Interviewer: A tryptophan sits on a helix at this site, near several arginines. The target is an HTH hxlR-type domain-containing protein, and the binder is an antibody Fv, numbered sequentially along each chain.

The target sequence is: MPDHTVDSCAPHADRVEESHAEIRAAFGAFAGKWKLEILWLLSQRMHRFNELKRAIPGVTQHMLTQQLRELESDGMVRRTVYPEIPPRVEYEITDDTLRLRPVFEAIFVWSRQRQAARVGNDADDAAA

The starting antibody is: VH: QITLKESGPTLVKPTQTLTLTCTVSGFSLTDSWVHWIRQPPGKALEWLGVIYSNGYKYYNAAFMSRLTITKDNSKNQVVLTMNNMDPVDTATYYCARLDNRRNILDYWGQGTLVTVSS VL: DIQMTQSPSSLSASVGDRVTITCKASQDIFYNLAWYQQKPGKAPKLLIYDASTRATGVPDRFSGSGYGTDFTFTISSLQPEDIATYFCQQTLMTTLTFGQGTKLEIK

In silico complex, binder last:
């Protein structure tokens, strides 16, 4: 990526700006279909597989399995198997990733405010 | 055994700053979140704010201009500071622990009544 | 913020009666709802979380149900020690909001 700042007064022209690469790497752990939905639900409480599947409309068992595996590999989700009959499998957000709950909540609030504005606009159009 | 206990003044004059300390035992402040919640006499509980295990803070917007929550992990203390107290701030003040796994306030302090009057 | 509206604000019932209290959220909170018991001069005690799960040590006469915006708390057979104020709390958002409470008296 080109960096457009280089000199002592404008220090960017010939150096790659690393802040965008850092942000991309940070969001890369969320880059997948259903990952944000999974993390949102797990940021609230522990879930079992079928609870997650029921809570995410349109997710297939195959896709949910794949996304959970990737999140576990990235250190964002912990999978625990309890030796019961049948085995009980639980998923939890990791302590490090739970620190993102305020970020998820801000997105959630923003989304609901945006939805409310659209409903208001649609109602105004219909009444006119 | 897990306990939380609120301590501080029980009488504050209008415009003064309230400082309350929540002393915890039986768990680490590096592992749990602690909420401050108050209850005016005869009224509903009102959330004030939370301090996270990592020290990140989140405040009720209605109070954020005069509210500060801090903690000292080594002393097992969470401190609430509220500036410019008014008689409407008369309430019982509680600290409570969030169990992150179940998302519940599972342990509460006994509360301390703070009266704001001249 | 998510507003929690409880009904009724007070109620009288006899020992052995079935008691029902309702709580309505201003927004969809899914199953993220807790119920508390508070006796005079005491801190709240958690009874129910996740709308229907009893906390450890809570007698099975206490139950909860609901999803979305409409929730119900039930005492199946009222006991004398159940005199208290009961209130709900949404647990979806870190900004906690509480119902105004239902004062339960025995007559």
């Amino acid at each position: 990526m080109p960096d457009h700042t280089v000199d002592s007064c404008a220090p960017h022209a010939d150096r790659v700006e690393e802040s965008h690469a850092e942000i991309r790497a940070a969001f890369g752990a969320f880059a997948g279909k259903w990952k944000l939905e999974i993390l949102w639900l797990l940021s609230q409480r522990m879930h079992r597989f079928n609870e997650l599947k029921r809570a995410i409309p349109g997710v297939t068992q195959h896709m949910l399995t794949q996304q959970l595996r990737e999140l576990e590999s990235d250190g964002m989700v912990r999978r625990t198997v309890y030796p019961e009959i049948p085995p009980r499998v639980e998923y939890e957000i990791t302590d490090d990733t739970l620190r993102l709950r305020p970020v998820f909540e801000a997105i959630f609030v923003w989304s609901r405010q945006r939805q409310a504005a659209r409903v208001g606009n649609d109602a105004d159009d219909a009444a006119a | 055994q897990i306990t939380l206990k609120e301590s501080g003044p029980t009488l504050v004059k209008p415009t003064q700053t309230l400082t309350l300390t929540c002393t915890v035992s039986g768990f680490s402040l590096t592992d749990s979140w602690v909420h401050w919640i108050r209850q005016p006499p005869g009224k509903a509980l009102e959330w004030l704010g939370v301090i996270y295990s990592n020290g990140y803070k989140y405040y009720n917007a209605a109070f954020m201009s005069r509210l500060t929550i801090t903690k000292d992990n080594s002393k097992n203390q969470v401190v609430l500071t509220m500036n410019n107290m008014d008689p409407v701030d008369t309430a019982t003040y509680y600290c409570a622990r969030l169990d992150n796994r179940r998302n519940i306030l599972d342990y509460w302090g006994q509360g301390t009544l703070v009266t704001v009057s001249s | 913020d998510i507003q929690m509206t409880q009904s009724p604000s007070s109620l009288s019932a006899s020992v052995g009666d079935r008691v029902t209290i309702t709580c309505k959220a201003s927004q969809d909170i899914f199953y993220n709802l807790a119920w508390y018991q508070q006796k005079p001069g005491k801190a709240p005690k958690l009874l129910i979380y996740d709308a229907s799960t009893r906390a450890t040590g809570v007698p099975d006469r206490f139950s909860g149900s609901g999803y979305g915006t409409d929730f119900t708390f039930t005492i199946s057979s009222l006991q004398p020690e159940d005199i208290a104020t009961y209130f709900c709390q949404q647990t979806l958002m870190t900004t906690l909001t509480f119902g105004q409470g239902t004062k339960l008296e025995i007559k």

What kind of evidence are we discussing?

Designer: All the structures and effects on binding are computed by a model, and none is measured in a laboratory.

Interviewer: What does the swap of heavy-chain W33->F do?

Designer: It is predicted to be helpful, and this design becomes the running best. In CDR-H1, the tryptophan rests against target L98 and R101, whereas the smaller phenylalanine keeps L98 and leaves R101. Light-chain Y31 also stops leaning on target R45. A compact ring may fit better beside the leucine, but the contacts alone do not explain the gain.

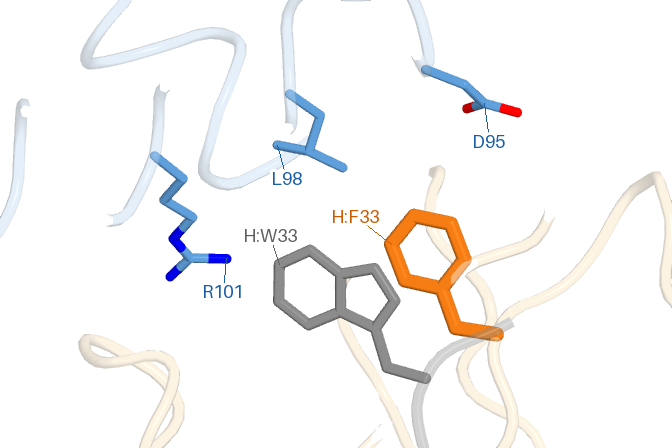
Heavy-chain W33->F is shown with the old side chain in gray, the new one in orange and target D95, L98 and R101 in blue. In every panel, a dashed line is a polar contact in that particular model; the discussion ignores those that don't recur across predictions.

Interviewer: What about heavy-chain N100->R together with light-chain L92->F?

Designer: The pair is predicted to be neutral, so the running best stands. Heavy-chain N100, in CDR-H3, only grazes target Q44 and R45, while arginine reaches target D95 for a salt bridge and hydrogen-bonds to the backbone of target I93. In CDR-L3, phenylalanine keeps the leucine's contacts with target F108 and R101 and adds target W40 and Q44. These extra contacts bring no clear advantage.

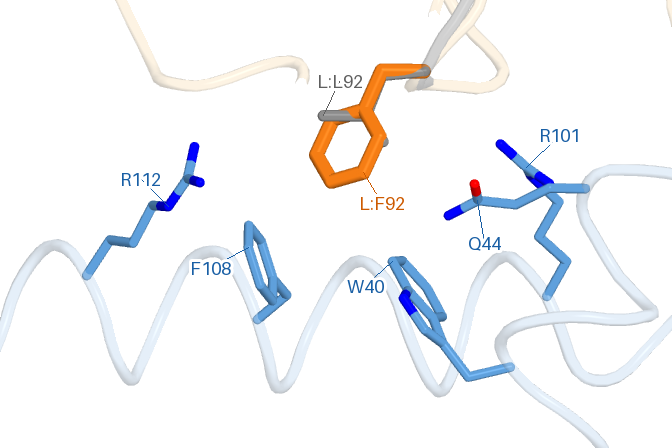
Light-chain L92->F is shown with target W40, Q44, R101, F108 and R112.

Interviewer: And heavy-chain N100->R alone?

Designer: The modelled interaction hardly changes, and the swap is not kept. The salt bridge to target D95 again replaces the asparagine's glancing contacts. Light-chain Y31 settles back against target R45, while heavy-chain R101 loses its close fit with target E92, so gains and losses may cancel.

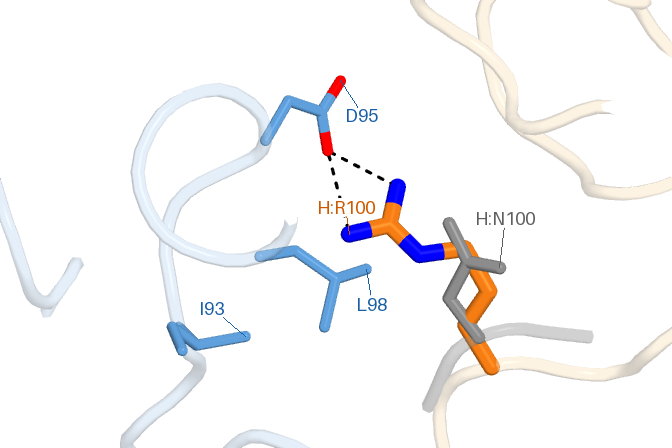
Heavy-chain N100->R is shown with target I93, D95 and L98.

Interviewer: How does the design with light-chain N32->Y and L92->F fare?

Designer: It is about level by the score, and neither swap carries forward. In CDR-L1, the asparagine's hydrogen bond to target R45 gives way to a tyrosine lying against target Q44. Light-chain F92 adds target W40 to the leucine's contacts, but light-chain M93 loses target F108. It looks like an even exchange.

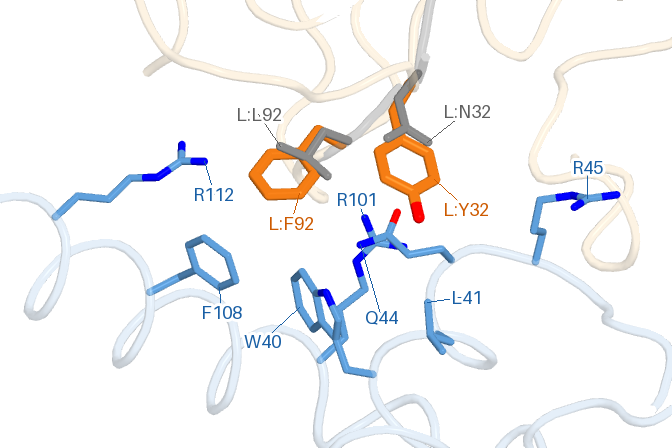
Light-chain N32->Y and L92->F are shown with target residues including W40, Q44, R45 and F108.

Interviewer: What if light-chain N32->Y comes by itself?

Designer: The modelled interaction gets weaker, so the running best stays. The hydrogen bond to target R45 goes, and the tyrosine lies against target L41, H47 and A55, hydrogen-bonding to the histidine. Light-chain Y67 gains a bond to the backbone of target R54. However, two backbone hydrogen bonds disappear, from heavy-chain R101 to target M46 and from light-chain L92 to target R101. Placed this way, the ring may disturb more than it adds.

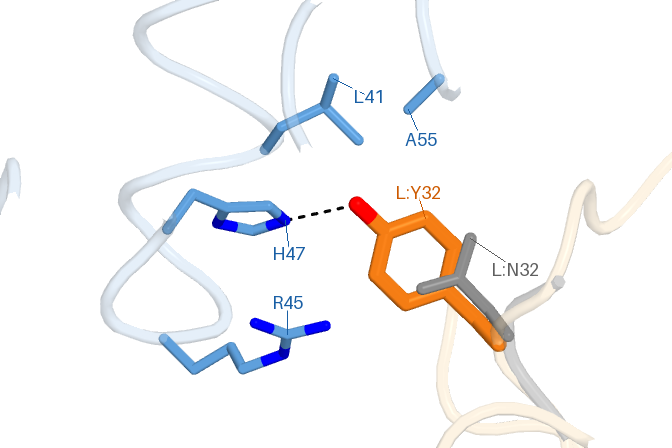
Light-chain N32->Y is shown with target L41, R45, H47 and A55, with the old binder laid onto the new pose.

Interviewer: What happens with heavy-chain N54->Y and R101->N?

Designer: That design is predicted to be strongly deleterious and is dropped. Heavy-chain R101, in CDR-H3, pairs its backbone with that of target M46 and forms salt bridges with target E90 and E92. The short, uncharged asparagine merely brushes target R45 and E92. In CDR-H2, tyrosine makes fuller contact with target R99 than asparagine does, but the pose shifts and contacts with target Q44, R45 and F108 are lost elsewhere. Losing the arginine is a plausible cause, though the two swaps are not separated.

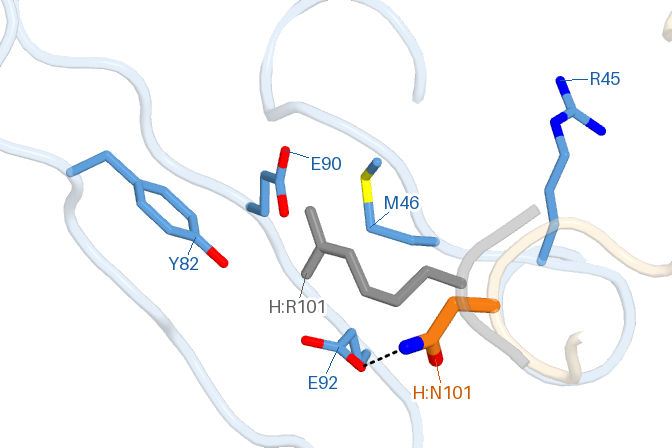
Heavy-chain R101->N is shown with target R45, M46, Y82, E90 and E92.

Interviewer: And light-chain T94->S?

Designer: It is predicted to be harmless, but is not adopted. Both residues hydrogen-bond from CDR-L3 to target E105 through backbone and side chain, and serine adds a bond to target R101. With the hydroxyl preserved, threonine's methyl group seems dispensable.

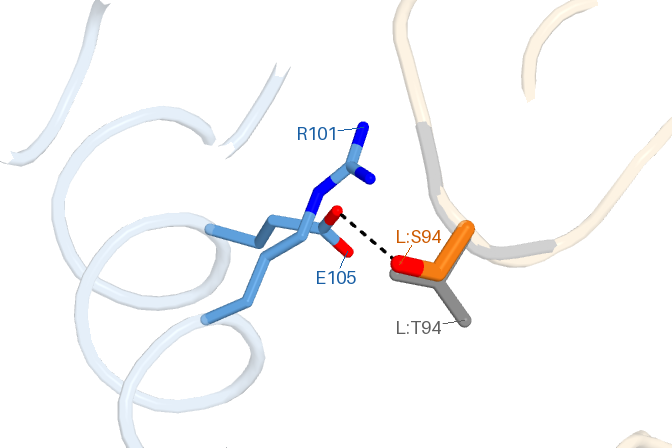
Light-chain T94->S is shown with target R101 and E105.

Interviewer: What comes of heavy-chain N100->R with light-chain L96->R?

Designer: The pair is favored by the calculation, and both swaps join the running best. Heavy-chain R100 trades the asparagine's faint contacts for bonds to target D95 and the I93 backbone, despite the nearby positive charge of target R78. Light-chain position 96, in CDR-L3, has no consistent target contact as either residue. Elsewhere, heavy-chain Y52 meets target R99, and light-chain N32 bonds to target Q44. Since the heavy-chain swap alone is neutral, light-chain R96 may help indirectly.

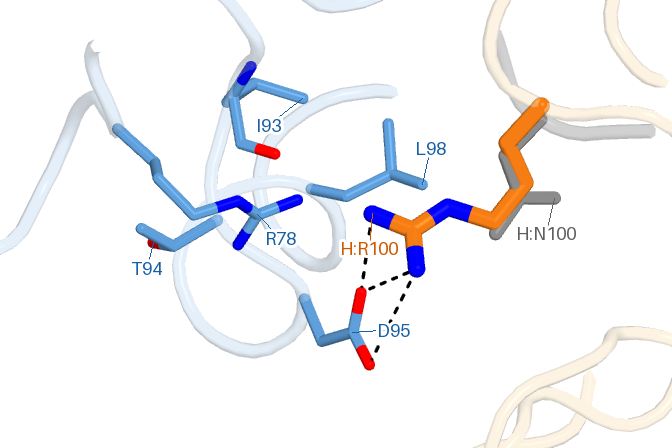
Heavy-chain N100->R is shown with target R78, I93, T94, D95 and L98.

Interviewer: How about light-chain Y31->E?

Designer: The calculation has no real preference, so tyrosine stays. Its hydrogen bond from CDR-L1 to target R45 becomes a salt bridge with glutamate. That arginine apparently accepts either polar partner.

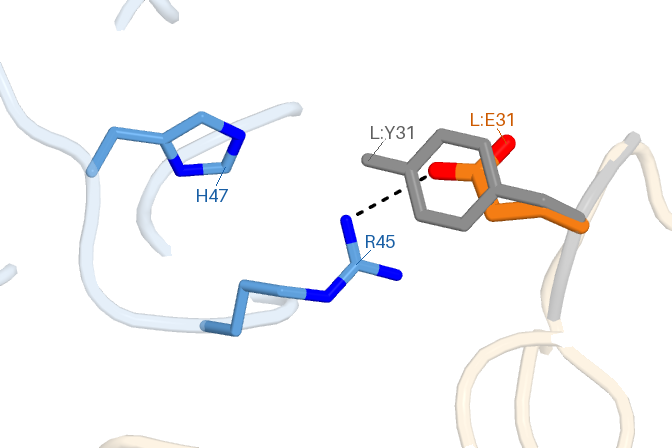
Light-chain Y31->E is shown with target R45 and H47.

Interviewer: What does light-chain M93->H do?

Designer: It is predicted to be harmful and is left out. The CDR-L3 methionine lies along target E105 and F108, while histidine keeps only E105. Light-chain L92 also trades target F108 for W40, and light-chain D28 loses its backbone bond to target R112. A flexible, nonpolar side chain probably suits the phenylalanine better than a polar ring does.

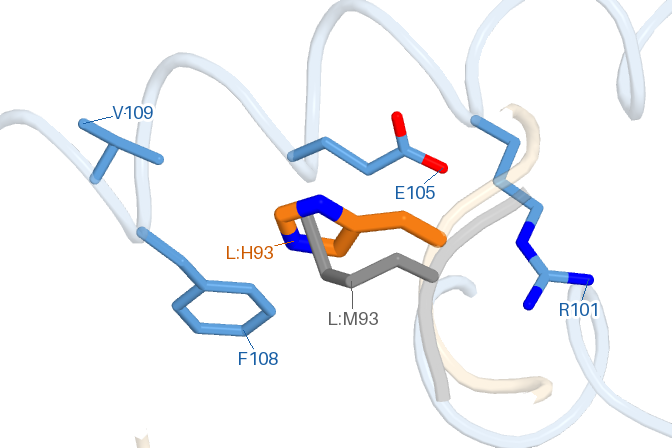
Light-chain M93->H is shown with target R101, E105, F108 and V109.

Interviewer: And heavy-chain Y52->I?

Designer: This swap is predicted to be neutral, and the running best is unchanged. The CDR-H2 tyrosine covers target L98 and R99, whereas isoleucine makes no lasting contact. Its neighbors rearrange, perhaps compensating: heavy-chain S53 loses its bond to target D95, but heavy-chain N54 meets target R99, and heavy-chain Y56 moves from there to target P102.

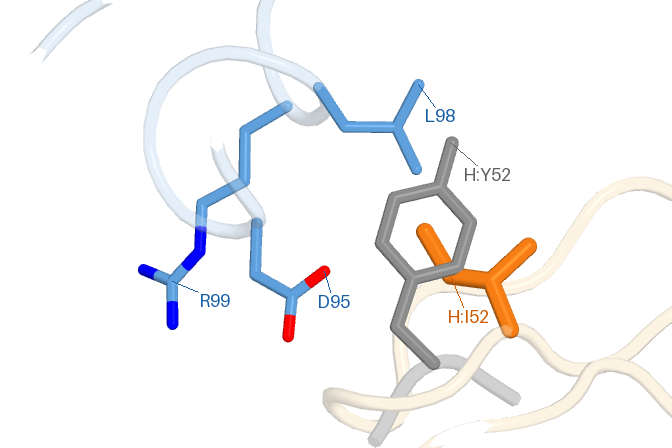
Heavy-chain Y52->I is shown with target D95, L98 and R99.

Interviewer: What about heavy-chain R102->K?

Designer: It is predicted to be harmless, with no gain to carry forward. Either residue at this CDR-H3 position only skims target R45, and the charge is conserved. Light-chain N32 loses its bond to target Q44 at no evident cost.

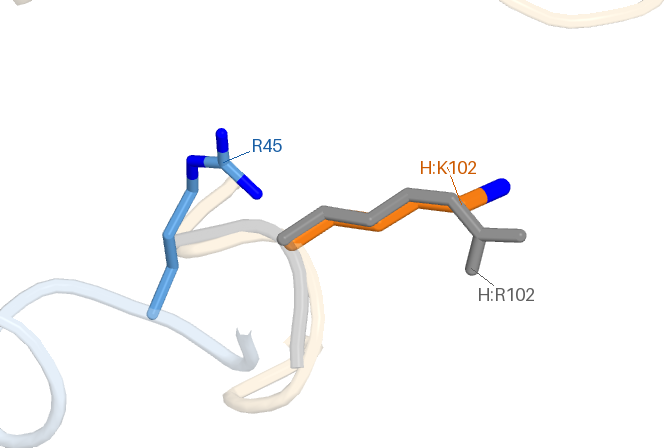
Heavy-chain R102->K is shown with target R45.

Interviewer: What happens with the reversal, heavy-chain R100->N?

Designer: The modelled interaction stays about as strong, and the running best retains arginine. Asparagine gives up the bonds to target D95 and I93, but also removes a positive charge near target R78, which may offset the loss. This points to light-chain R96 as the main source of the pair's earlier gain, although no direct contact explains it.

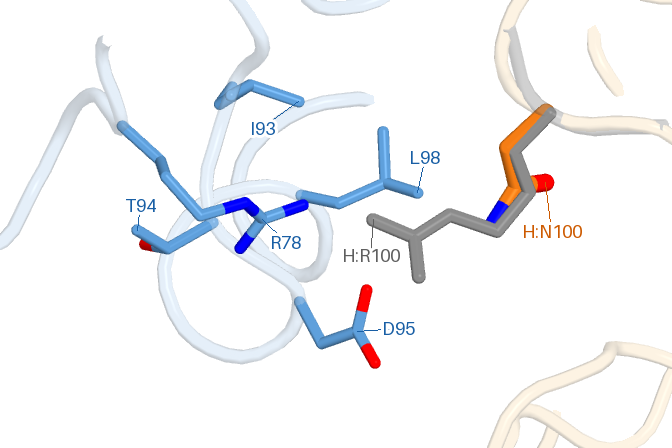
Heavy-chain R100->N is shown with target R78, I93, T94, D95 and L98.

Interviewer: How does light-chain N32->Y fare on the present running best?

Designer: Here it is predicted to be beneficial, and it is kept. The asparagine's hydrogen bond to target Q44 is replaced by a broad ring resting against that glutamine. The same swap is harmful earlier, where the ring lies toward target H47, and neutral alongside light-chain F92, where it also meets Q44. That contact alone therefore cannot explain the gain. The background now includes heavy-chain R100 and light-chain R96, which may let the loops accommodate the ring.

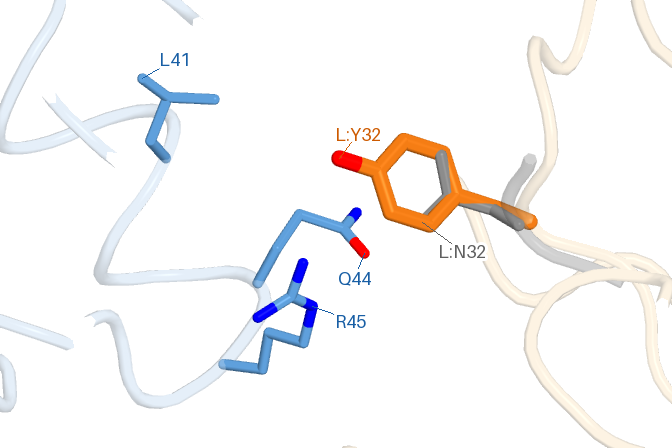
Light-chain N32->Y is shown with target L41, Q44 and R45.

Interviewer: And heavy-chain R101->P with light-chain L92->V?

Designer: That design is far inferior by the score, and neither swap is kept. Proline preserves the contact and backbone bond with target M46, but loses the arginine's salt bridge to target E90 and hydrogen bond to target Y82. Valine keeps the leucine's backbone bonds and touches target W40 instead of F108, which light-chain F30 now meets. Light-chain hydrogen bonds to target R112 and R45 also vanish. Either swap could be responsible, or both.

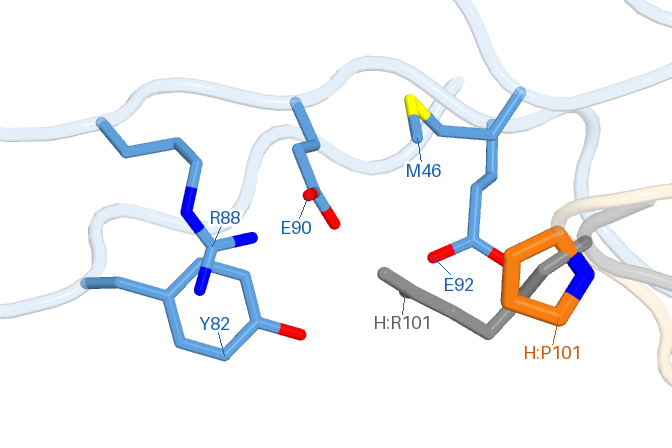
Heavy-chain R101->P is shown with target M46, Y82, R88, E90 and E92.

Interviewer: Which design ranks highest overall?

Designer: The one with heavy-chain W33->F and N100->R plus light-chain N32->Y and L96->R. It is far superior to the start by the score, and its interface is predicted with confidence.

Its sequence is: VH: QITLKESGPTLVKPTQTLTLTCTVSGFSLTDSFVHWIRQPPGKALEWLGVIYSNGYKYYNAAFMSRLTITKDNSKNQVVLTMNNMDPVDTATYYCARLDRRRNILDYWGQGTLVTVSS VL: DIQMTQSPSSLSASVGDRVTITCKASQDIFYYLAWYQQKPGKAPKLLIYDASTRATGVPDRFSGSGYGTDFTFTISSLQPEDIATYFCQQTLMTTRTFGQGTKLEIK

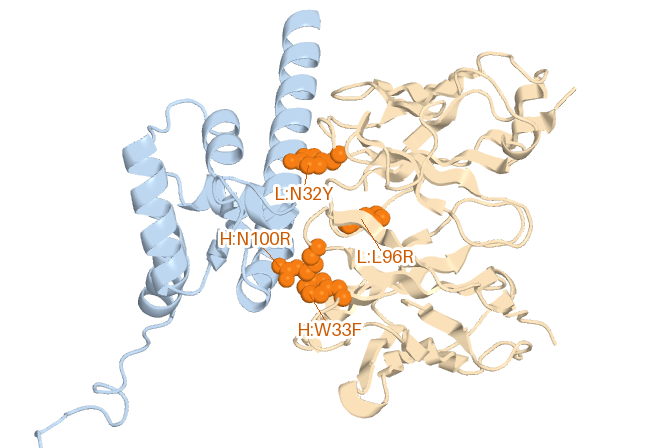
The whole final complex is shown with the target in pale blue, the binder in pale orange and the side chains that differ from the start as orange spheres.

Interviewer: What does this target want from a binder?

Designer: The predictions favor arginine at heavy-chain 101, reaching target E90 and Y82 while its backbone pairs with target M46. They favor nonpolar light-chain L92 and M93 around target F108, a small hydroxyl side chain at light-chain 94 for target E105, and a polar partner for target R45 at light-chain 31. Phenylalanine is preferred to tryptophan at heavy-chain 33, beside target L98. Light-chain R96 appears to help indirectly, and light-chain Y32 is favored only in the background containing it and heavy-chain R100. Heavy-chain positions 52, 100 and 102 tolerate the alternatives tried.

The predictions argue against histidine at light-chain 93 and against pulling both light-chain 92 and 93 off target F108. The largest predicted losses come in designs that replace heavy-chain R101, though each also carries a second swap.